Side-chain swaps in a minibinder against a NifU-like protein

The target was a NifU-like protein: MQYTEKVMEHFMNPHNVGVIENPSGYGKVGNPSCGDIMEIFIKVEDNIITDVKFRTFGCASAIASSSVSTELIMGKTVDEALALTNKKVVEALGGLPPVKMHCSVLAEEAIKLAIEDYLSKKDKKEEK

The starting minibinder was: PSERFRRMREISIRRAERFLEEASEEDEEYRELSEEALRKLREDDSEEVIDNYGATFYAISNR

Here is the predicted structure of the unmutated complex.
């Protein structure tokens, strides 16, 4: 099955590639079955995600899923970003080959970890 | 491989090469992955190999 134009666009010109030096939240996931590694960095101000960066090593589906996911959560509240599903990622890409569907799940997981990291650090800071 | 995949291969090689030129020792895991990707991409031009060895690491000028 061929990749959609949207997948190819995000692979060729991925959005929000990079790192954030002092992120509000950080998430890293890997999937042994596909060999992909995804890192997501977020900045949060007033419950709004104000910056998102990613680094991914993997297939075109992994890169595109990461790239589009950063766009989907940019400017969203923390709760809205936490509600992001792999189905929304796949929809935004116009579909993925069946054997590549797990890349959208990995992107969802990476974002959840970044948000959970933020919430964990926020709670500890408030207790101190 | 198709023209689309030949462009993917070219881009993936350049990304891995750029990463290896700019990465520090702190990025050892990604260095090893990039070296493997370059080896695979240079020796095998099948669409399966091209698809599996992409990388998006950016230049680390401020890290």
């Amino acid at each position: 099955m061929q990749y959609t134009e949207k997948v190819m666009e995000h692979f060729m010109n991925p959005h929000n590639v990079g790192v954030i030096e002092n992120p509000s939240g950080y998430g890293k996931v890997g999937n042994p079955s596909c060999g992909d590694i995804m890192e997501i960095f977020i900045k949060v101000e007033d419950n709004i995600i104000t910056d998102v960066k990613f680094r991914t090593f993997g297939c075109a589906s992994a890169i595109a899923s990461s790239s589009v996911s950063t766009e989907l959560i940019m400017g969203k509240t923390v709760d809205e970003a936490l509600a992001l599903t792999n189905k929304k990622v796949v929809e935004a890409l116009g579909g993925l080959p069946p054997v590549k569907m797990h890349c959208s799940v990995l992107a969802e997981e990476a974002i959840k970890l970044a948000i959970e990291d933020y919430l964990s650090k926020k709670d500890k800071k408030e207790e101190k | 491989p198709s023209e689309r995949f030949r462009r993917m291969r070219e881009i993936s090689i350049r990304r891995a090469e750029r990463f290896l030129e700019e990465a520090s020792e702190e990025d050892e895991e990604y260095r090893e992955l990039s070296e493997e990707a370059l080896r695979k991409l240079r020796e095998d031009d099948s669409e399966e190999v091209i698809d599996n060895y992409g990388a998006t690491f950016y230049a680390i000028s401020n890290r």

Every structure and every effect on binding described here was computed, and none was measured.

The first variant made the swaps I60R and S61R in the binder's tail, where neither old residue had a steady hold on the target. Predicted affinity increased, and both swaps were kept. R60 only grazed target V19 and R61 found no regular partner, so the contacts did not explain the gain.

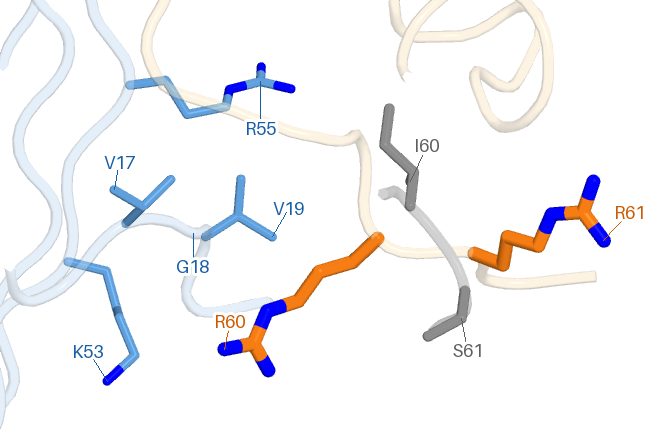
I60R and S61R near target V17, V19, K53 and R55, with old side chains gray, new ones orange and target residues blue. Throughout, dashed lines are the polar contacts of just the one model drawn; the text follows the consensus of the predictions, so the two can differ.

Next came R7M in the first helix, with A55S and T56K in the binder's short strand. R7 had brushed target M12, and A55 had rested on target F57. Binder T56 had hydrogen-bonded to the backbone of target T56 while sitting among target P14, V17, F54 and I63. This was a poorer predicted binder and was dropped. M7 packed against M12 and S55 made a backbone bond with target G58, but K56 lost both the packing and the strand pairing. A long, charged lysine probably suited that hydrophobic pocket badly, though it was not tested alone.

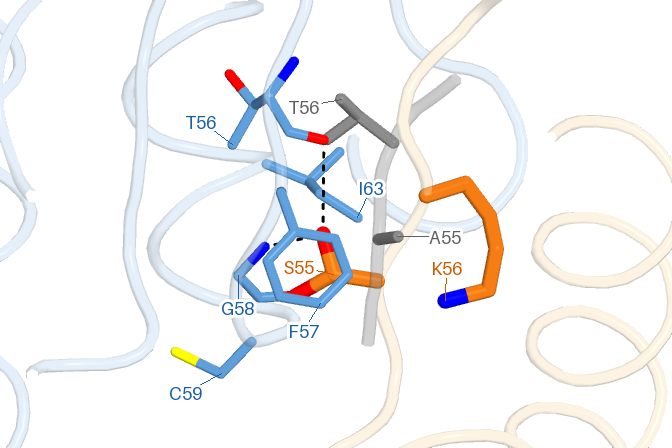
T56K and A55S beside target T56, F57, G58 and I63, with the old binder laid onto the new pose.

Another variant combined R4W and F57E. In the first helix, R4 had bonded to the backbone of target Y3, formed a salt bridge with E5 and leaned on M8. Binder F57, just past the strand, had lain against target T56 and F57. Predicted affinity decreased, and neither swap stayed. W4 retained only the M8 contact, while E57 merely skimmed target V17. Losing either the polar bonds or the aromatic packing could have been responsible.

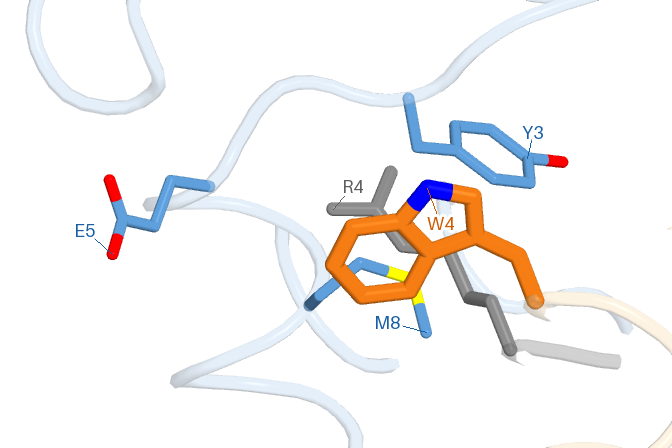
R4W beside target Y3, E5 and M8.

F5L and G54N followed. F5, in the first helix, had lightly touched target M1 and Y3, and G54, in the strand, had paired backbones with target G58. The variant was inferior by the score and was set aside. L5 made no lasting contact, while N54 kept the pairing and reached target F11 and I63. Binder T56 lost its contact with target F54, hinting that the added side chain shifted the strand.

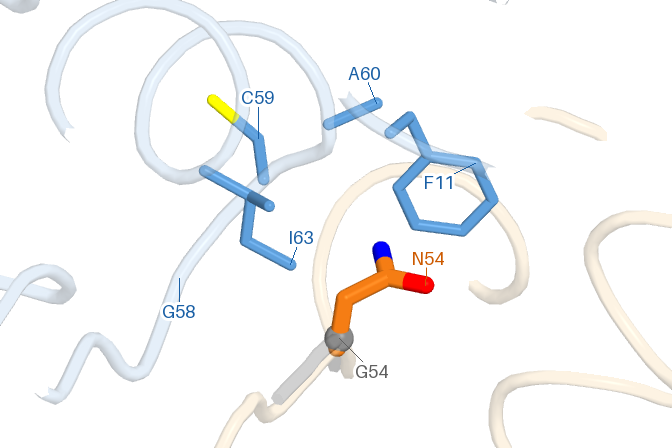
G54N among target F11, G58, C59, A60 and I63.

R4Q and G54H then replaced the arginine that held target Y3, E5 and M8, and the glycine paired with G58. Predicted affinity was about level, so the best design so far stood. Q4 lost the salt bridge but kept the Y3 bond, and H54 kept the pairing while touching target F11, C59, A60 and I63. The extra packing may have offset a loss, or both swaps may have mattered little.

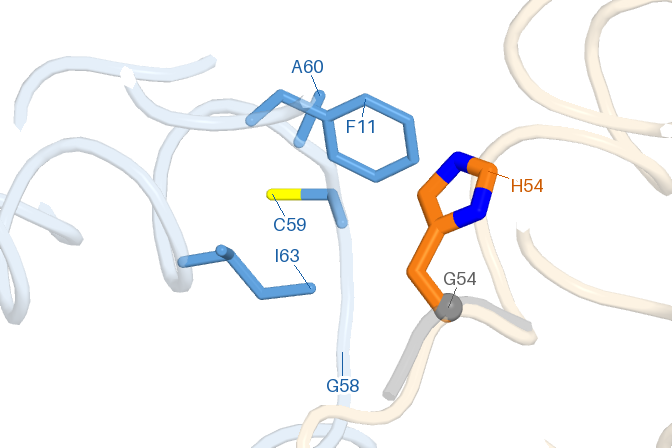
G54H among target F11, G58, C59, A60 and I63.

F5L and G54N returned together with F57Y, which added a hydroxyl to the ring lying on target T56 and F57. The result, a poorer predicted binder, was discarded. N54 added a hydrogen bond to the G58 backbone, but L5 and Y57 had no steady contacts. Since the first two swaps had already lost together, the tyrosine need not have been the cause.

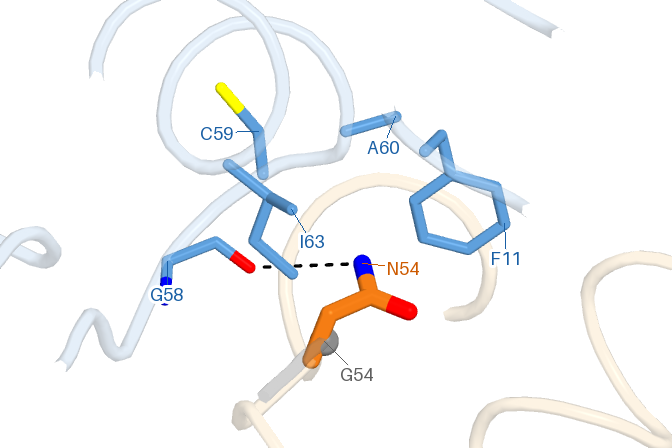
G54N with target G58 and nearby F11 and I63.

The next variant carried R4K, L33A and D51E. Besides R4's bonds to target Y3 and E5, this involved L33, in the second helix, which had covered target P32 and F57, and D51, in the third, which had hydrogen-bonded to target Y3 and formed a salt bridge with K100. Predicted affinity decreased, and the swaps were dropped. K4 kept only M8, and A33 only F57. E51 traded its partners for target M1 and a backbone bond with A60. The lost polar bonds were a plausible cause, though the smaller alanine could have contributed.

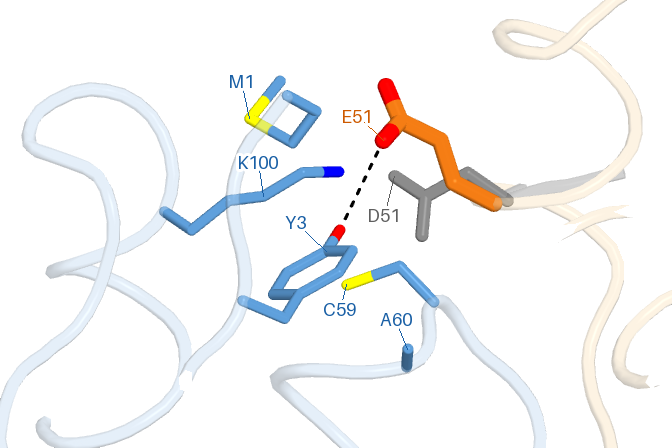
D51E near target M1, Y3, A60 and K100.

A55V and T56A changed the alanine on target F57 and the threonine in the pocket of target P14, V17, F54 and I63. This variant was superior by the score and became the best design so far. V55 stayed on F57, and A56 kept F54, I63 and the backbone pairing. Elsewhere, binder L33, D51 and Y58 gained contacts with target I37, C59 and V17, respectively. Valine's preference for strands may have helped, as may a small nonpolar residue that let the binder settle closer.

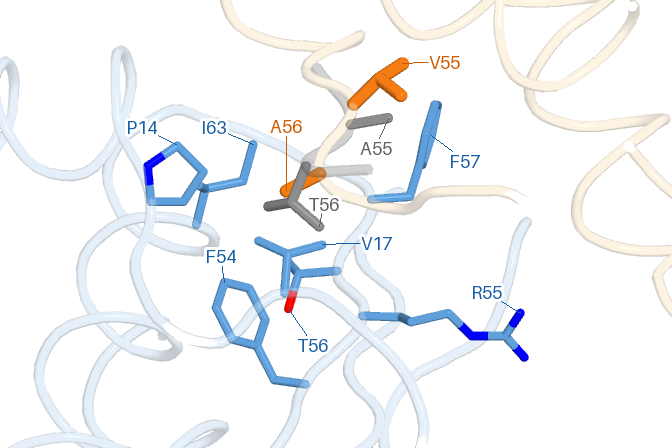
T56A and A55V against target P14, V17, F54, F57 and I63.

On that design, G54N and F57Y altered the glycine paired with target G58 and the phenylalanine now resting on target R55 and F57. Predicted affinity decreased, so neither was adopted. N54 touched target F11 and added a bond to G58, while Y57 kept only R55. Binder D51 lost target C59, and R60 lost V19. Asparagine again seemed to gain local contacts at its neighbors' expense.

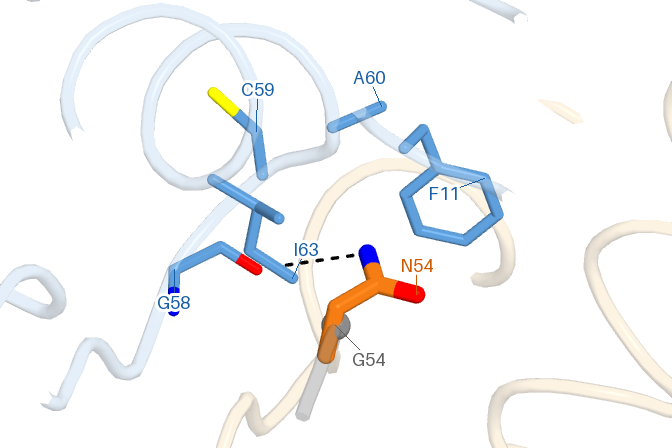
G54N facing target F11, G58 and C59.

R4Y, D51Y and G54Q came next. R4 and D51 had flanked target Y3 and formed salt bridges with E5 and K100, respectively, while G54 had paired with G58. This was a far poorer predicted binder and was rejected. Y4 lay on target M8 and Y51 on M1, Y3 and K100, without any of the old polar bonds. Q54 touched target F11, C59 and A60, and binder A56 came away from target F54. Bulk apparently could not replace the charged contacts, and the strand may also have been displaced.

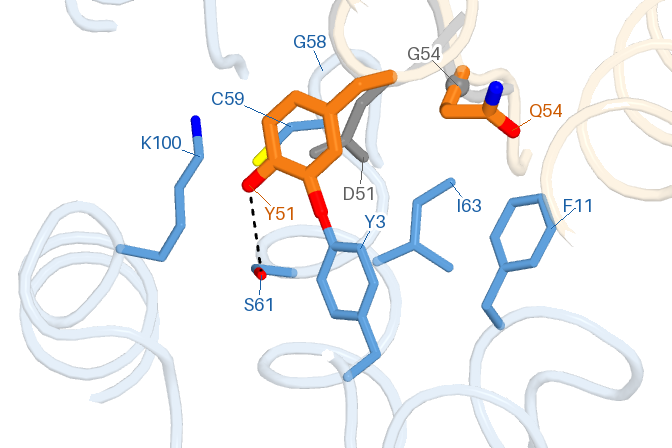
D51Y and G54Q near target Y3, F11, G58, C59 and K100.

R4K was then paired with Y30F. R4 still held target Y3, E5 and M8, and Y30, in the second helix, had hydrogen-bonded to target E39 while lying against E39 and R55. The score was essentially unchanged, and the swaps were not carried forward. K4 and F30 kept the packing but lost the polar bonds, suggesting that those bonds contributed little, perhaps because water competed for them.

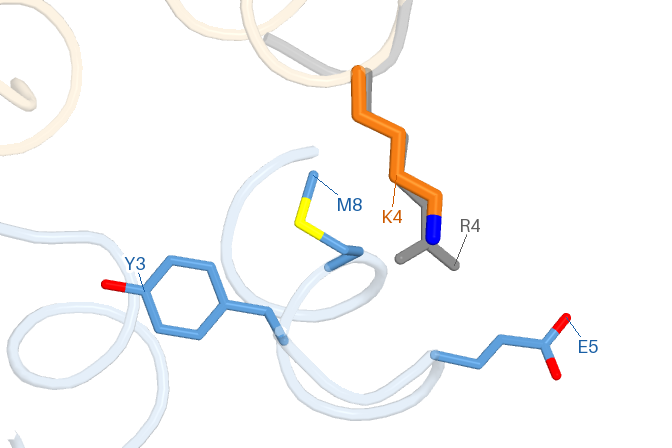
R4K beside target Y3, E5 and M8.

R7M and D27Y replaced an arginine that grazed target M12 and a loop aspartate salt-bridged to target R55. The variant was inferior by the score and was dropped. M7 settled on M12 and Y27 on R55, while binder L33 lost target I37. Giving up the charge pair was a likely cost, though neither swap was isolated.

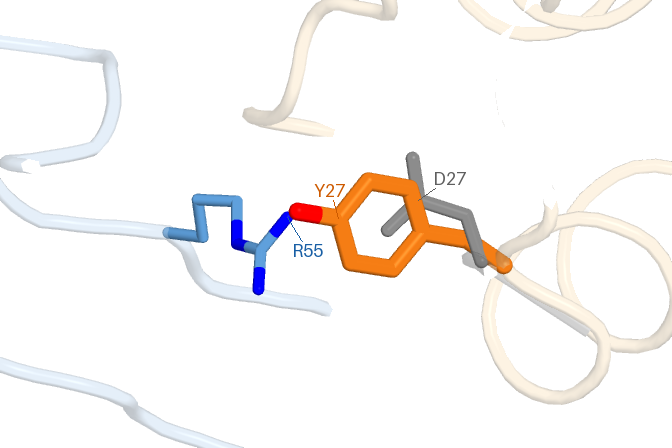
D27Y beside target R55.

D27S, D51E and R60K changed that same aspartate, the one holding target Y3, C59, A60 and K100, and the tail arginine on target V19. Predicted affinity decreased, and none was kept. S27 had no stable partner, and K60 only brushed target E21. E51 still bonded to Y3 and A60 but lost the K100 salt bridge, although binder N52 picked up a hydrogen bond to K100. The two missing salt bridges offered the simplest explanation.

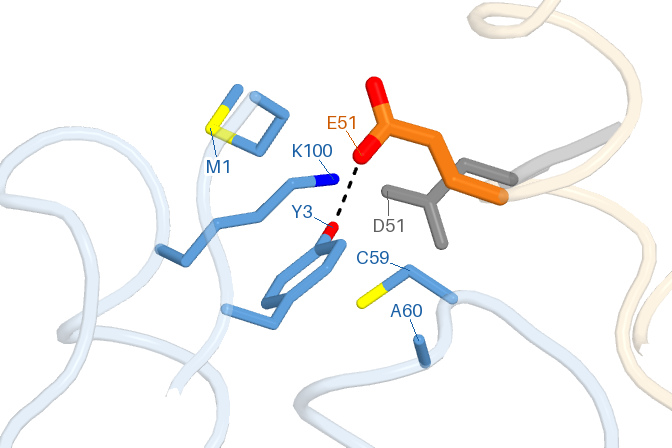
D51E among target M1, Y3, C59, A60 and K100.

Another variant made R31I, F57Y and Y58A. R31, in the second helix, had no regular target contact, binder F57 had lain on target R55 and F57, and Y58 had touched target V17. It was a better predicted binder and became the best design so far. I31 stayed off the interface, Y57 kept both partners, and the backbone of A58 hydrogen-bonded to R55. Removing the large ring at 58 may have let the backbone approach, but the credit could not be assigned to one swap.

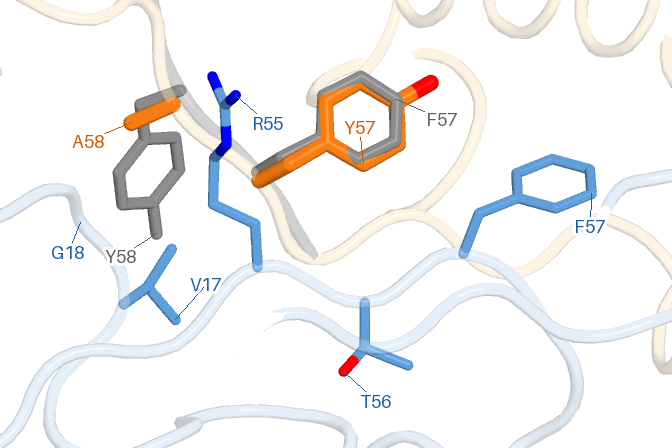
F57Y and Y58A near target V17, R55, T56 and F57.

E29D and A59P followed. E29, in the second helix, had formed a salt bridge with target K28 and touched I37, whereas A59 in the tail had no steady partner. Predicted affinity hardly moved, and the swaps were left out. The shorter D29 lost both contacts and P59 just reached target V19 and R55, so the K28 bridge appeared dispensable.

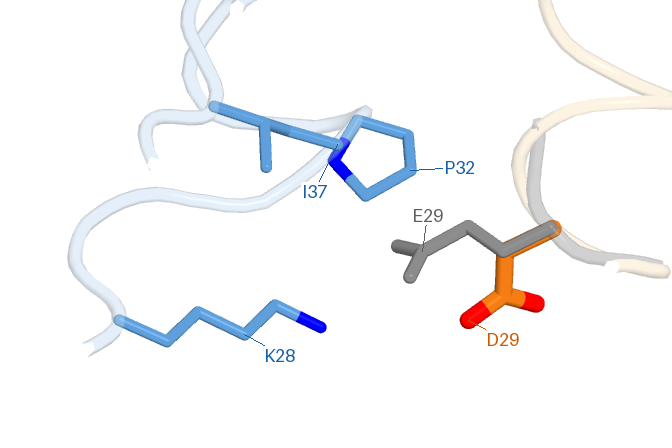
E29D near target K28, P32 and I37.

F5L, E32R and G54N replaced the phenylalanine skimming target M1 and Y3, a second-helix glutamate without steady contacts, and the glycine paired with target G58. Predicted affinity decreased sharply, and the variant was discarded. L5 and R32 held nothing, and N54 again touched target F11 and added a G58 bond. Binder D51 lost target C59, and Y53 lost target F57. A disturbed strand was again plausible, but the contacts did not explain the size of the drop.

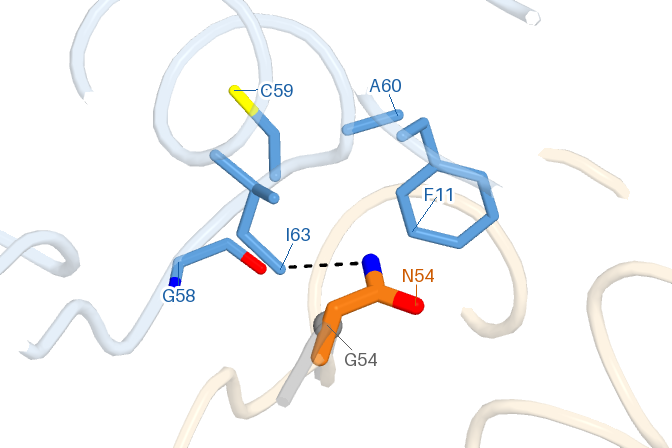
G54N next to target F11, G58, C59 and A60.

The best design overall carried R31I, A55V, T56A, F57Y, Y58A, I60R and S61R. It was a far better predicted binder than the start, with a confidently modelled interface: PSERFRRMREISIRRAERFLEEASEEDEEYIELSEEALRKLREDDSEEVIDNYGVAYAARRNR

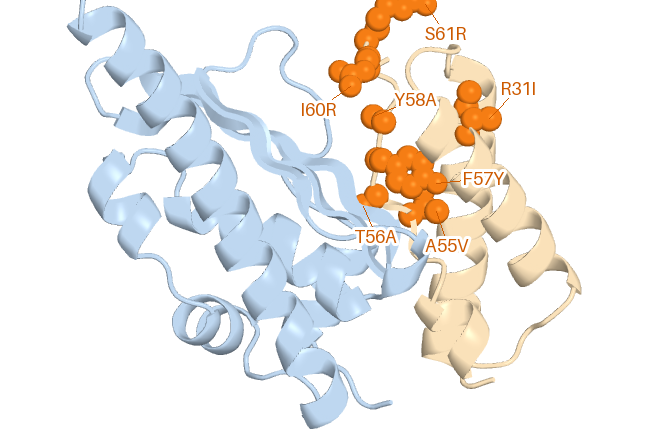
The final complex, with the target pale blue, the binder pale orange and side chains that differ from the start as orange spheres.

For this target, the predictions favored a short strand pairing with the backbone of target T56 and G58. The preferred strand had glycine at binder position 54, valine at 55 and a small alanine at 56 facing target F54 and I63, followed by an aromatic ring at 57 and alanine at 58 beside target R55. They also favored aspartates at 27 and 51, opposite target R55 and K100. Binder M8 and I11 covered target F11 and M12, with R15 bonding to their backbones, though these three were never varied, and L33 supplied hydrophobic contact with target P32 and F57. The polar bonds at binder positions 4, 29 and 30 looked more negotiable.

The swaps to avoid, all judged in combinations, were asparagine or glutamine at 54, lysine at 56, glutamate at 57 and replacement of either aspartate, even by glutamate at 51. Histidine at 54 was tolerated, but extra contacts there never came with higher predicted affinity.